Client: The target is a MoaD/ThiS family protein from a Dehalococcoidia bacterium, with the sequence MLNAACVDSEGLVEKNVKVKLPLLLRKFAGGQEVVEVAGYDITECLGNLTAQFPGLRRWLFTKQGEVATYVRLFINRRQASVDAELKDGDELLILIAVSGG

The starting binder is an 87-residue minibinder: SNDLKSLKKYVKHVEEYLEAFGEQLAEFKAEGKDTSKAETQYRIVSSYVKKIKRLIKEGDEKEARKVQKDASDAMIELQMLIVDLEQ

Predicted complex (target, then binder):
């Protein structure tokens, strides 16, 4: 949940980000390879993505609402943490490191 | 044990990914794209999966977990190469 004390939706400039989905998750986004999503950072971007495509949520988030540890995130081909900030035109690549447990 | 069950599930999931990637690579190759790097990485992942399957049969869960880490890293590299081919 965003901290309302430091965040004003009018004072934050949302970035328009191209989210590239891994092959096996595209069925949850209407078969789309790339989805354009707004967000100030990766966490908000993923939240907006899964609000638009609810079927993705169980793959990207834990039941506690944190990004799942088997999710790998890349901004412009460089691995990034969930707290990384986004720039307009950034490409967010989501990959799934298959987990056995 | 539950750990062997999760290893078998891991193998099943990776094999499903490899099947899909193999079909995609065949399509890229037919389109004239240079798939050689991705094909090499595909074989590396496949080799790790075979090793994990042998270790599961031998009951060597600890070593299978070590190979699983290598297979997962190799799978991420394969996915990156496939992303390059989609461009």
């Amino acid at each position: 949940m965003l901290n309302a004390a430091c965040v004003d939706s009018e004072g934050l400039v949302e970035k328009n980000v191209k989210v590239k989905l891994p092959l096996l998750l595209r069925k949850f986004a209407g078969g789309q390879e790339v989805v354009e999503v707004a967000g100030y950072d990766i966490t908000e971007c993923l939240g907006n993505l899964t609000a638009q495509f609810p079927g993705l949520r169980r793959w990207l988030f834990t039941k506690q609402g944190e990004v799942a540890t088997y999710v790998r995130l890349f901004i412009n081909r460089r691995q990034a943490s969930v707290d990384a900030e986004l720039k307009d035109g950034d490409e967010l690549l989501i990959l799934i490191a298959v987990s056995g447990g | 044990s539950n750990d062997l069950k999760s290893l078998k599930k891991y193998v099943k999931h990776v094999e499903e990914y490899l099947e899909a990637f193999g079909e995609q690579l065949a399509e890229f190759k037919a389109e004239g794209k240079d798939t050689s790097k991705a094909e090499t990485q595909y074989r590396i992942v496949s080799s790790y999966v075979k090793k994990i399957k042998r270790l599961i049969k031998e009951g060597d869960e600890k070593e299978a977990r070590k190979v699983q880490k290598d297979a997962s890293d190799a799978m991420i590299e394969l996915q990156m190469l496939i992303v390059d081919l989609e461009q």

What does the site look like?

Consultant: The target offers helical Leu23 and Leu24, a strand surface with Phe74, Leu93, Leu95 and Ile96, and a tail running from Ala97 to Gly101. Positively charged Lys20, Arg26, Arg72 and Arg77 border these patches. The binder meets them with its first and third helices. All structures and effects here are computed, with none measured by experiment.

Client: Each round builds on the best so far, the working design. Say whether Tyr10→Asp with Met80→Leu raises binding.

Consultant: It does, in the prediction, and both carry forward. In the first helix, Asp10 keeps Tyr10's contact with target Ser99 but leaves Val98. In the third, Leu80 keeps only target Leu95, where methionine also reached Arg77 and Leu93. Binder Gln68 and Ser72 now pack against target Val98, and Ile76 against Phe74, so closer seating elsewhere may explain the gain.

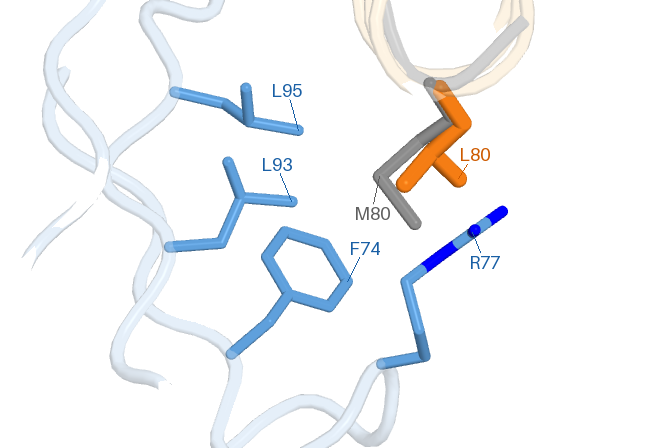
Met80→Leu near target Phe74, Arg77, Leu93 and Leu95, with the old side chain gray, the new one orange and target residues blue. Dashes in these pictures mark polar contacts in a single prediction; the text follows the consensus of the predictions, so the two can differ.

Client: Tell me what Val14→Ile, Ser72→Asp and Ile76→Pro do to affinity.

Consultant: They lower predicted affinity sharply, leaving no reliable bound structure. Val14 and Ser72 both meet target Val98, the serine through a backbone hydrogen bond, while Ile76 lies against target Arg72, Phe74, Leu95 and Ala97. Proline probably disrupts the third helix, though any of the three may contribute.

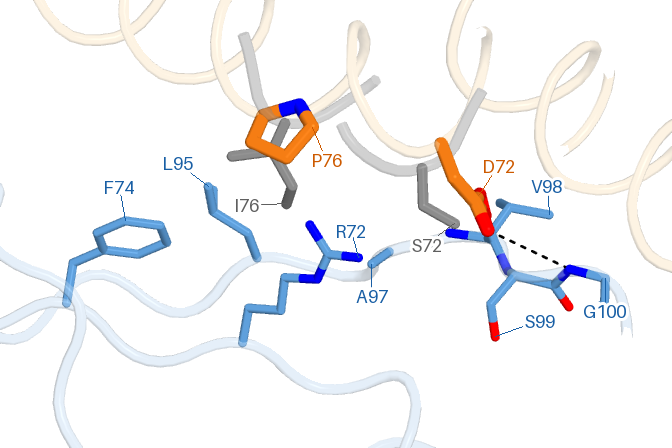
Ser72→Asp and Ile76→Pro near target Arg72, Phe74, Leu95 and Val98.

Client: Does Val14→Ile with Glu86→Pro weaken the interaction?

Consultant: Yes, the modelled interaction weakens. Ile14 still rests on target Val98, but Pro86, near the third helix's end, gives up glutamate's salt bridges to target Lys20 and Arg26. That lost charge pairing is the likelier cause.

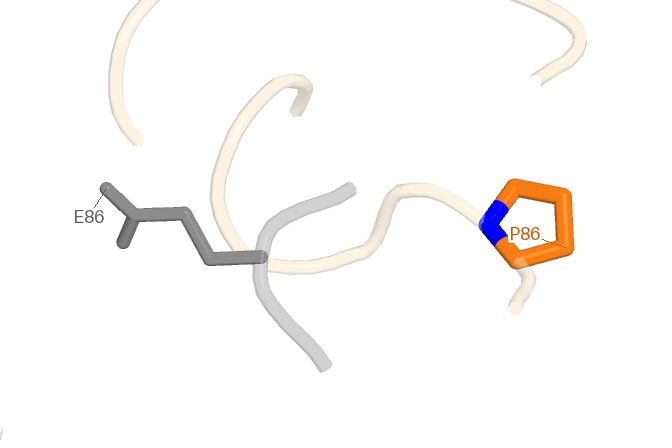
Glu86→Pro, with the old binder laid onto the new pose and no target residue close enough to draw.

Client: Would Ala20→Leu, Ser72→Ala and Leu80→Pro bind weaker than the working design, or stronger?

Consultant: Much weaker, by prediction, with no dependable placement. Leucine adds bulk where Ala20 already touches target Leu24, and Ala72 lacks serine's hydrogen-bonding hydroxyl. Proline may also distort the helix over target Leu95.

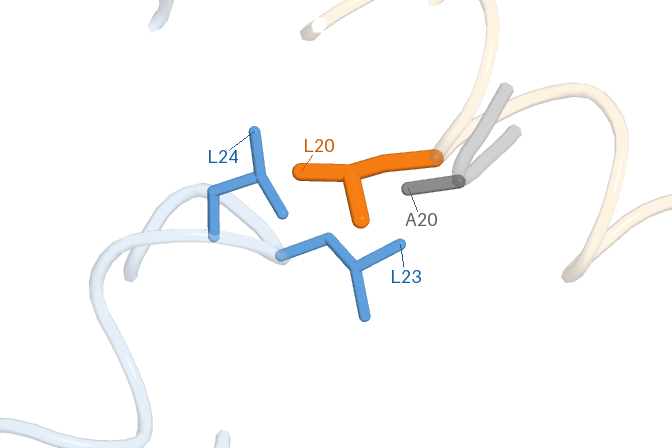
Ala20→Leu near target Leu23 and Leu24, with the variant laid onto the earlier pose.

Client: Say whether Asp73→Asn with Glu86→Asp raises binding.

Consultant: It doesn't; predicted binding falls. Asp73 only grazes target Arg72, and asparagine loses even that. Asp86 keeps the bridge to target Arg26 but misses Lys20, and remains near negatively charged Glu33. Glutamate's extra length seems to let it reach both positive partners.

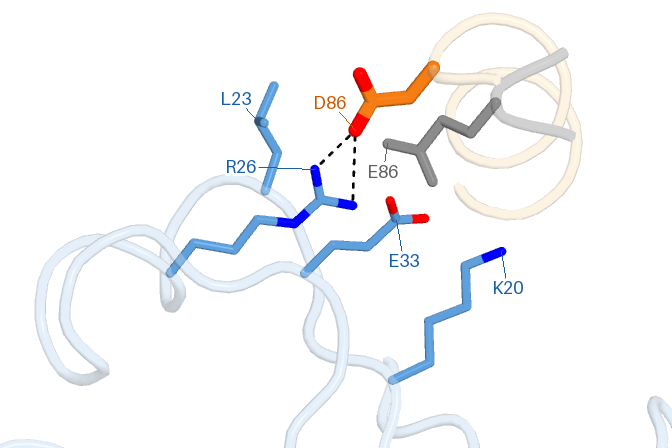
Glu86→Asp near target Lys20, Arg26 and Glu33.

Client: What do Tyr17→Leu, Gln24→Val and Gln68→Arg do to affinity?

Consultant: They lower it in the model. Tyr17 covers target Leu24 and Ile96, whereas leucine just brushes Leu24. Val24 keeps glutamine's contact with target Leu23. Arg68 still meets target Ser99 but loses Gln68's backbone hydrogen bond there and its contacts with Val98 and Gly100. Both helices appear to lose grip.

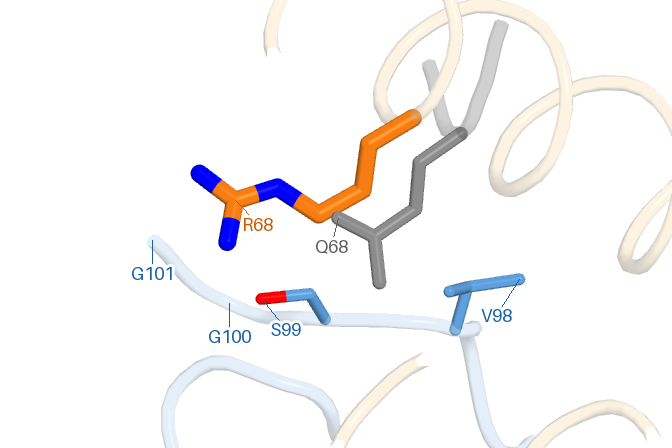
Gln68→Arg beside target Val98, Ser99, Gly100 and Gly101.

Client: Do Ser72→Met, Gln79→Arg and Leu80→Trp weaken the interaction?

Consultant: Yes, severely in the prediction, and no convincing complex forms. Ser72 and Gln79 hydrogen-bond to the target backbone at Val98 and Ile96 respectively. Larger residues may spoil both bonds, and tryptophan could crowd target Leu95.

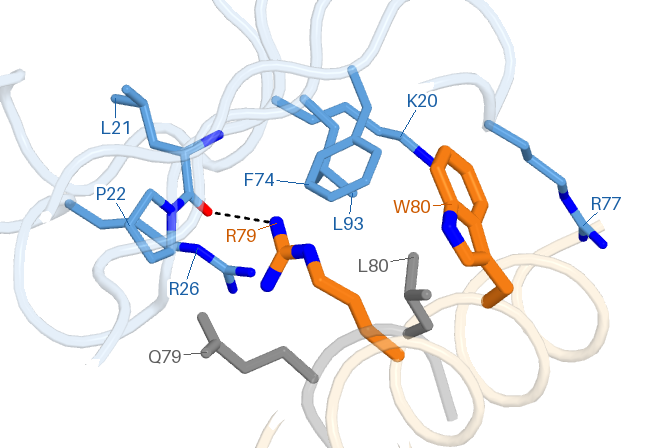
Gln79→Arg and Leu80→Trp near target Lys20, Phe74, Arg77 and Leu93.

Client: Would Val83→Ile with Glu86→His bind weaker or stronger?

Consultant: Far weaker is the expectation, with the binder's position uncertain. Val83 sits against target Lys20 and Leu93, where isoleucine may be too large. Histidine also removes the negative charge that pairs with target Lys20 and Arg26.

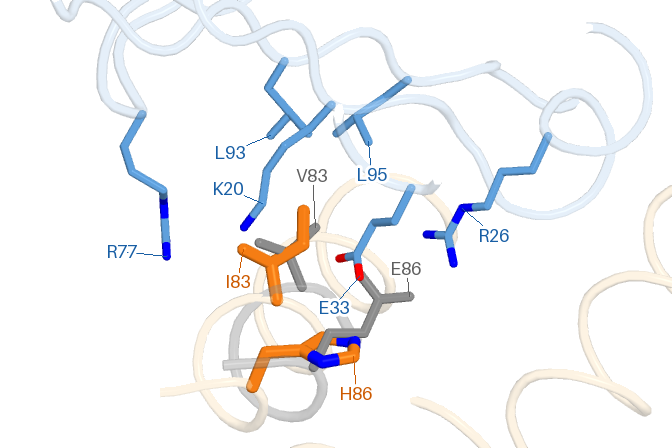
Val83→Ile and Glu86→His near target Lys20, Arg26, Glu33 and Leu93.

Client: Say whether Ile76→Trp, Gln79→Ile and Leu80→His raise binding.

Consultant: They don't; computed binding drops steeply and no trustworthy arrangement emerges. All three original residues touch target Leu95. Tryptophan adds bulk, isoleucine cannot make glutamine's hydrogen bond, and histidine brings polarity to a greasy surface. Their shares can't be separated.

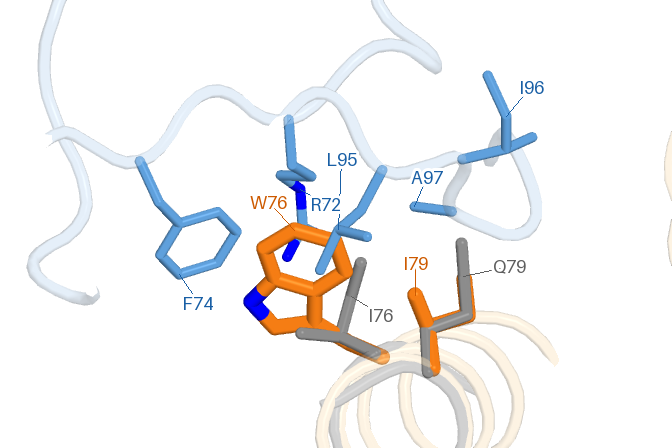
Ile76→Trp and Gln79→Ile near target Phe74, Leu95 and Ile96, with the variant laid onto the earlier pose.

Client: Tell me what Glu16→Arg, Phe21→Tyr and Asp84→Ala do to affinity.

Consultant: They reduce predicted affinity. Glu16 skims target Leu24, while arginine puts a positive charge near target Lys27. Ala84 forfeits the salt bridge to target Arg77. Tyr21 preserves the ring contact with target Leu23, so the charge changes look more suspect.

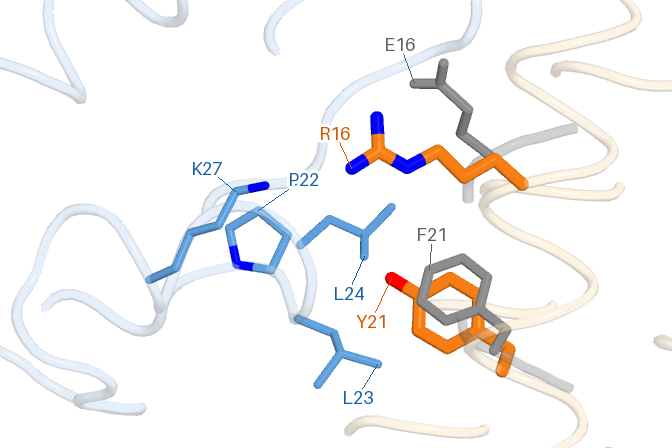
Phe21→Tyr and Glu16→Arg near target Leu23, Leu24 and Lys27.

Client: Do Ala71→Val, Gln79→Met and Glu86→Asn weaken the interaction?

Consultant: Yes, greatly in the model, which cannot place the binder reliably. Valine adds bulk where Ala71 lightly touches target Val98. Met79 lacks the amide that bonds to target Ile96, and neutral Asn86 cannot form salt bridges, so two polar anchors probably go together.

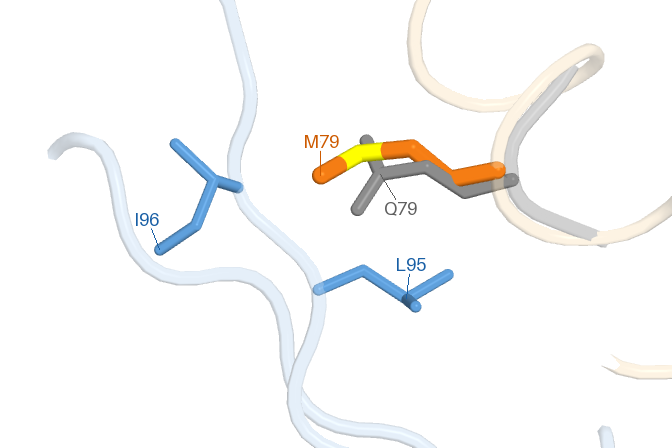
Gln79→Met near target Leu95 and Ile96, with the variant laid onto the earlier pose.

Client: Would Tyr17→Leu, Ile76→Ser and Val83→Phe bind weaker or stronger?

Consultant: Much weaker, the prediction says, without a credible bound structure. Leu17 lost contact earlier, serine strips hydrophobic cover from target Phe74 and Leu95, and phenylalanine may crowd target Lys20 and Leu93.

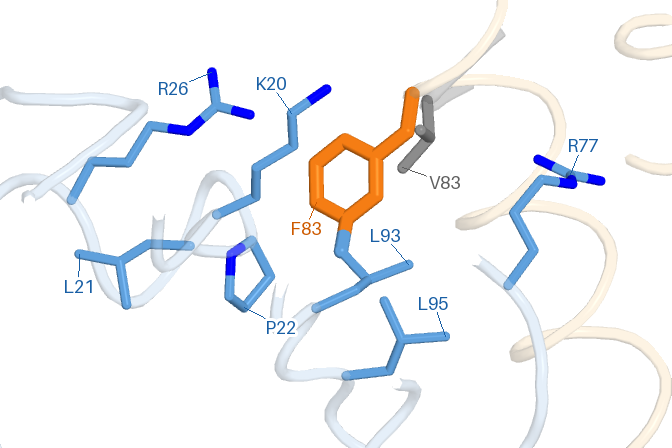
Val83→Phe near target Lys20, Arg26, Leu93 and Leu95.

Client: Say whether Gln24→Phe with Ile76→Met raises binding.

Consultant: It doesn't; predicted binding falls heavily and the docking is uncertain. Gln24 lies against target Leu23 and Ile76 against the strand surface. Both replacements are hydrophobic, so the old contacts don't readily explain this. Isoleucine's branched shape may matter.

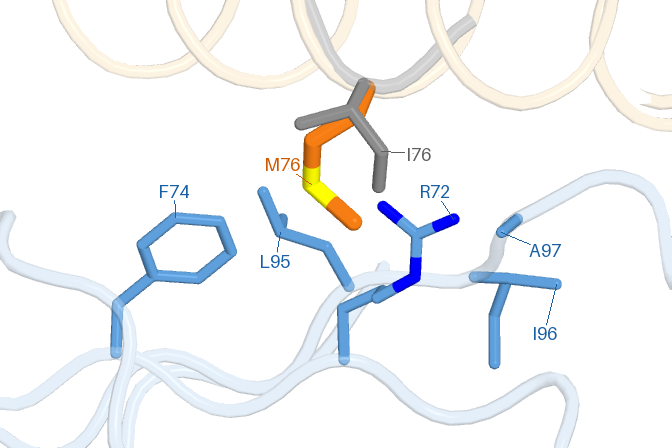
Ile76→Met near target Arg72, Phe74, Leu95 and Ala97, with the variant laid onto the earlier pose.

Client: What do Glu16→Ser, Gln24→Tyr and Leu80→Phe do to affinity?

Consultant: They raise predicted affinity, and all join the working design. Ser16, like glutamate, only skims target Leu24. Tyr24 keeps the contact with target Leu23 and adds a hydrogen bond to Arg26. Where Leu80 reached only target Leu95, phenylalanine also covers Phe74, Arg77 and Leu93. Both rings plausibly help, though neither is tested alone.

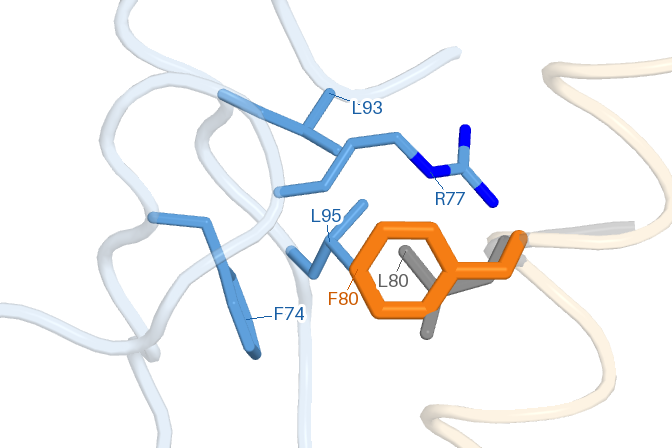
Leu80→Phe near target Phe74, Arg77, Leu93 and Leu95.

Client: Does Phe80→Leu with Asp84→His weaken the interaction?

Consultant: Yes, the computed interaction weakens greatly. Leu80 retains target Phe74 and Leu95 but loses Arg77 and Leu93, while His84 gives up the salt bridge and makes no lasting contact. Target Arg77 thus loses both its packing partner and its charge partner, which may explain the size of the drop.

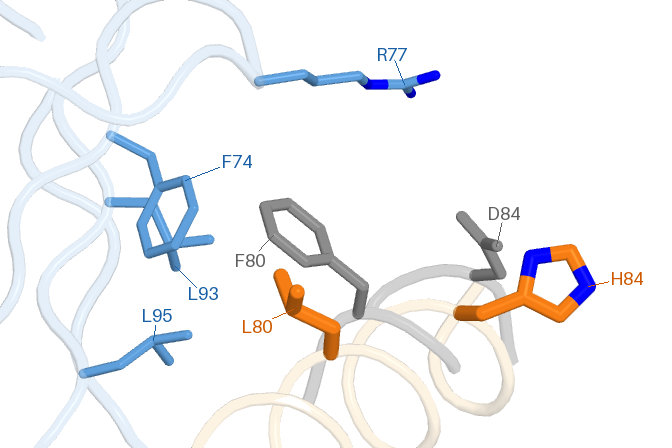
Phe80→Leu and Asp84→His near target Phe74, Arg77, Leu93 and Leu95.

Client: Would Ala20→Ile with Gln79→Arg bind weaker or stronger?

Consultant: Far weaker, by prediction, with no reliable complex. Isoleucine may not fit against target Leu24 as alanine does. Arginine replaces the glutamine bonded to target Ile96 and brings positive charge toward an already positive region.

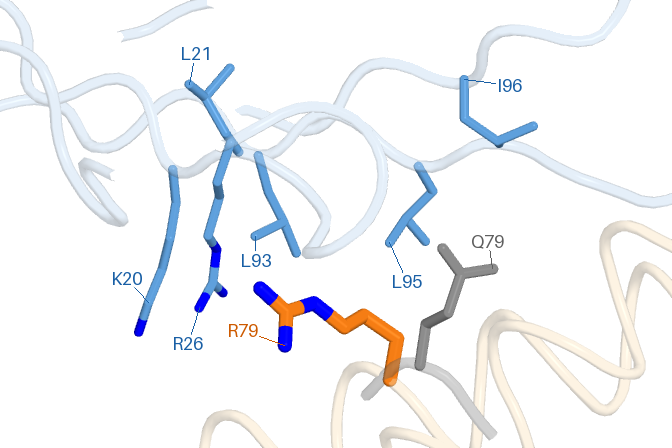
Gln79→Arg near target Lys20, Arg26, Leu95 and Ile96.

Client: Say whether Tyr17→Met with Gln68→Asp raises binding.

Consultant: It doesn't; modelled binding declines. Tyr17 now spans target Pro22, Leu24 and Ile96, but methionine holds only Leu24. The shorter Asp68 hardly reaches target Val98 and Ser99, which glutamine lies against. Binder Tyr24 also loses its hydrogen bond to Arg26, suggesting a shifted first helix.

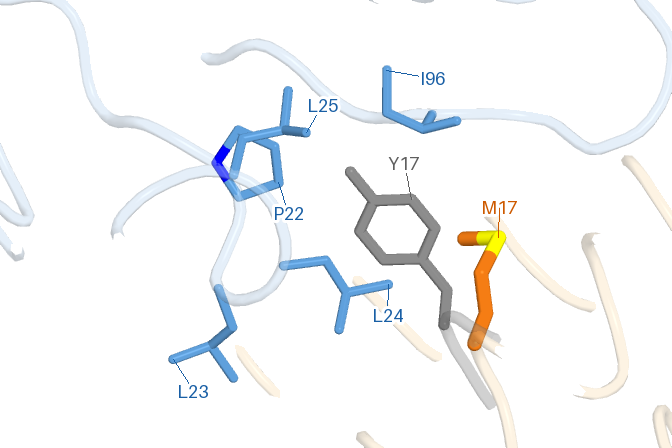
Tyr17→Met near target Pro22, Leu24 and Ile96.

Client: Tell me what Tyr17→Met, Ile52→Val and Gln68→Asp do to affinity.

Consultant: They lower predicted affinity relative to the working design. Val52, in the second helix, loses isoleucine's faint contact with target Val98. Met17 reaches target Leu24 and Ile96 this time, but Asp68 remains marginal and Tyr24's hydrogen bond disappears again. The valine doesn't rescue the pair.

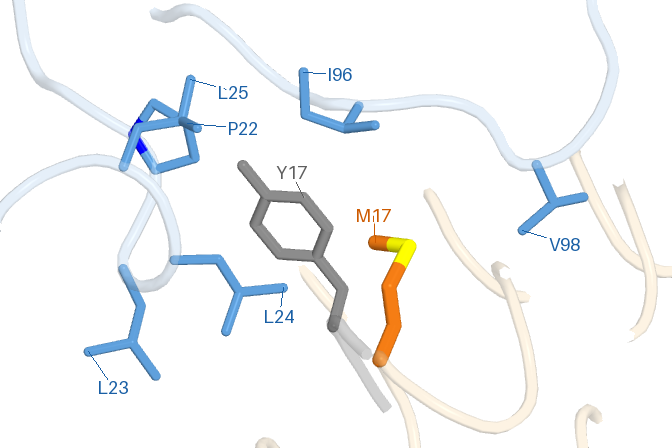
Tyr17→Met near target Pro22, Leu24, Ile96 and Val98.

Client: Does Ser72→Asn weaken the interaction?

Consultant: No, the predicted interaction tightens greatly, and the replacement is kept. Serine by now hydrogen-bonds to the backbone of target Val98 and Ser99. Asparagine preserves both bonds and adds packing against Ala97, while binder Arg65 and Gln68 gain hydrogen bonds to Ser99. This lone replacement earns the credit, probably because its compact, neutral amide seats the tail better.

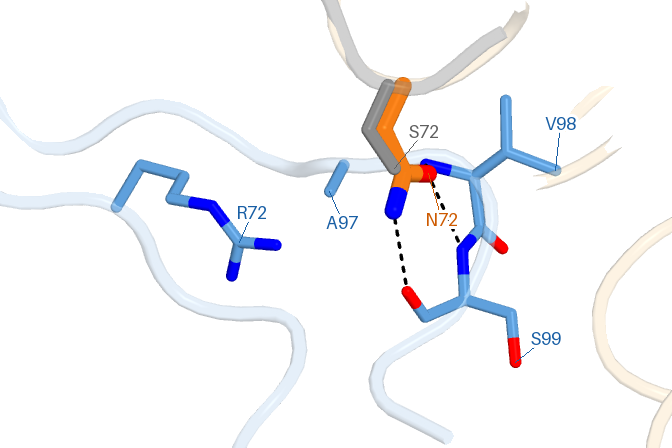
Ser72→Asn near target Arg72, Ala97, Val98 and Ser99.

Client: Which design comes out best overall?

Consultant: That one, which differs from the start by Tyr10→Asp, Glu16→Ser, Gln24→Tyr, Ser72→Asn and Leu80→Phe, the last replacing the original methionine. It is predicted to bind far better than the start, with a confidently modelled interface. Its sequence is SNDLKSLKKDVKHVESYLEAFGEYLAEFKAEGKDTSKAETQYRIVSSYVKKIKRLIKEGDEKEARKVQKDANDAMIELQFLIVDLEQ

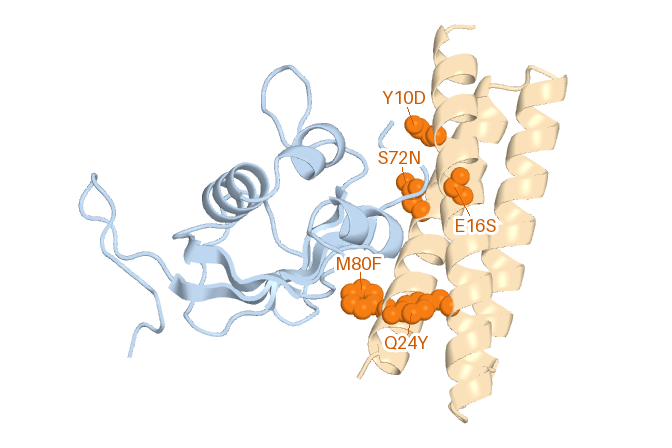
The final complex, with the target pale blue, the binder pale orange and side chains that differ from the start as orange spheres.

Client: What does this target want from a binder?

Consultant: The predictions favor neutral amides along the target's exposed backbone: Asn72 at Val98 and Ser99, Gln68 at Ser99, and Gln79 at Ile96. Binder Asp10 and Arg65 add hydrogen bonds to Ser99. Over the strands, they favor hydrophobic Ile76, Phe80 and compact Val83. On the first helix, they favor rings at Tyr17, Phe21 and Tyr24 around target Leu23 and Leu24, with small Ala20 among them. At the edge, they favor Asp84 for target Arg77 and Glu86, long enough to reach both Lys20 and Arg26.

They disfavor proline in the third helix, extra bulk at binder positions 20 and 83, replacing Tyr17, Gln68, Ile76 or Gln79, and removing either of those acids. These warnings come from grouped replacements, so they are less certain than the case for Asn72.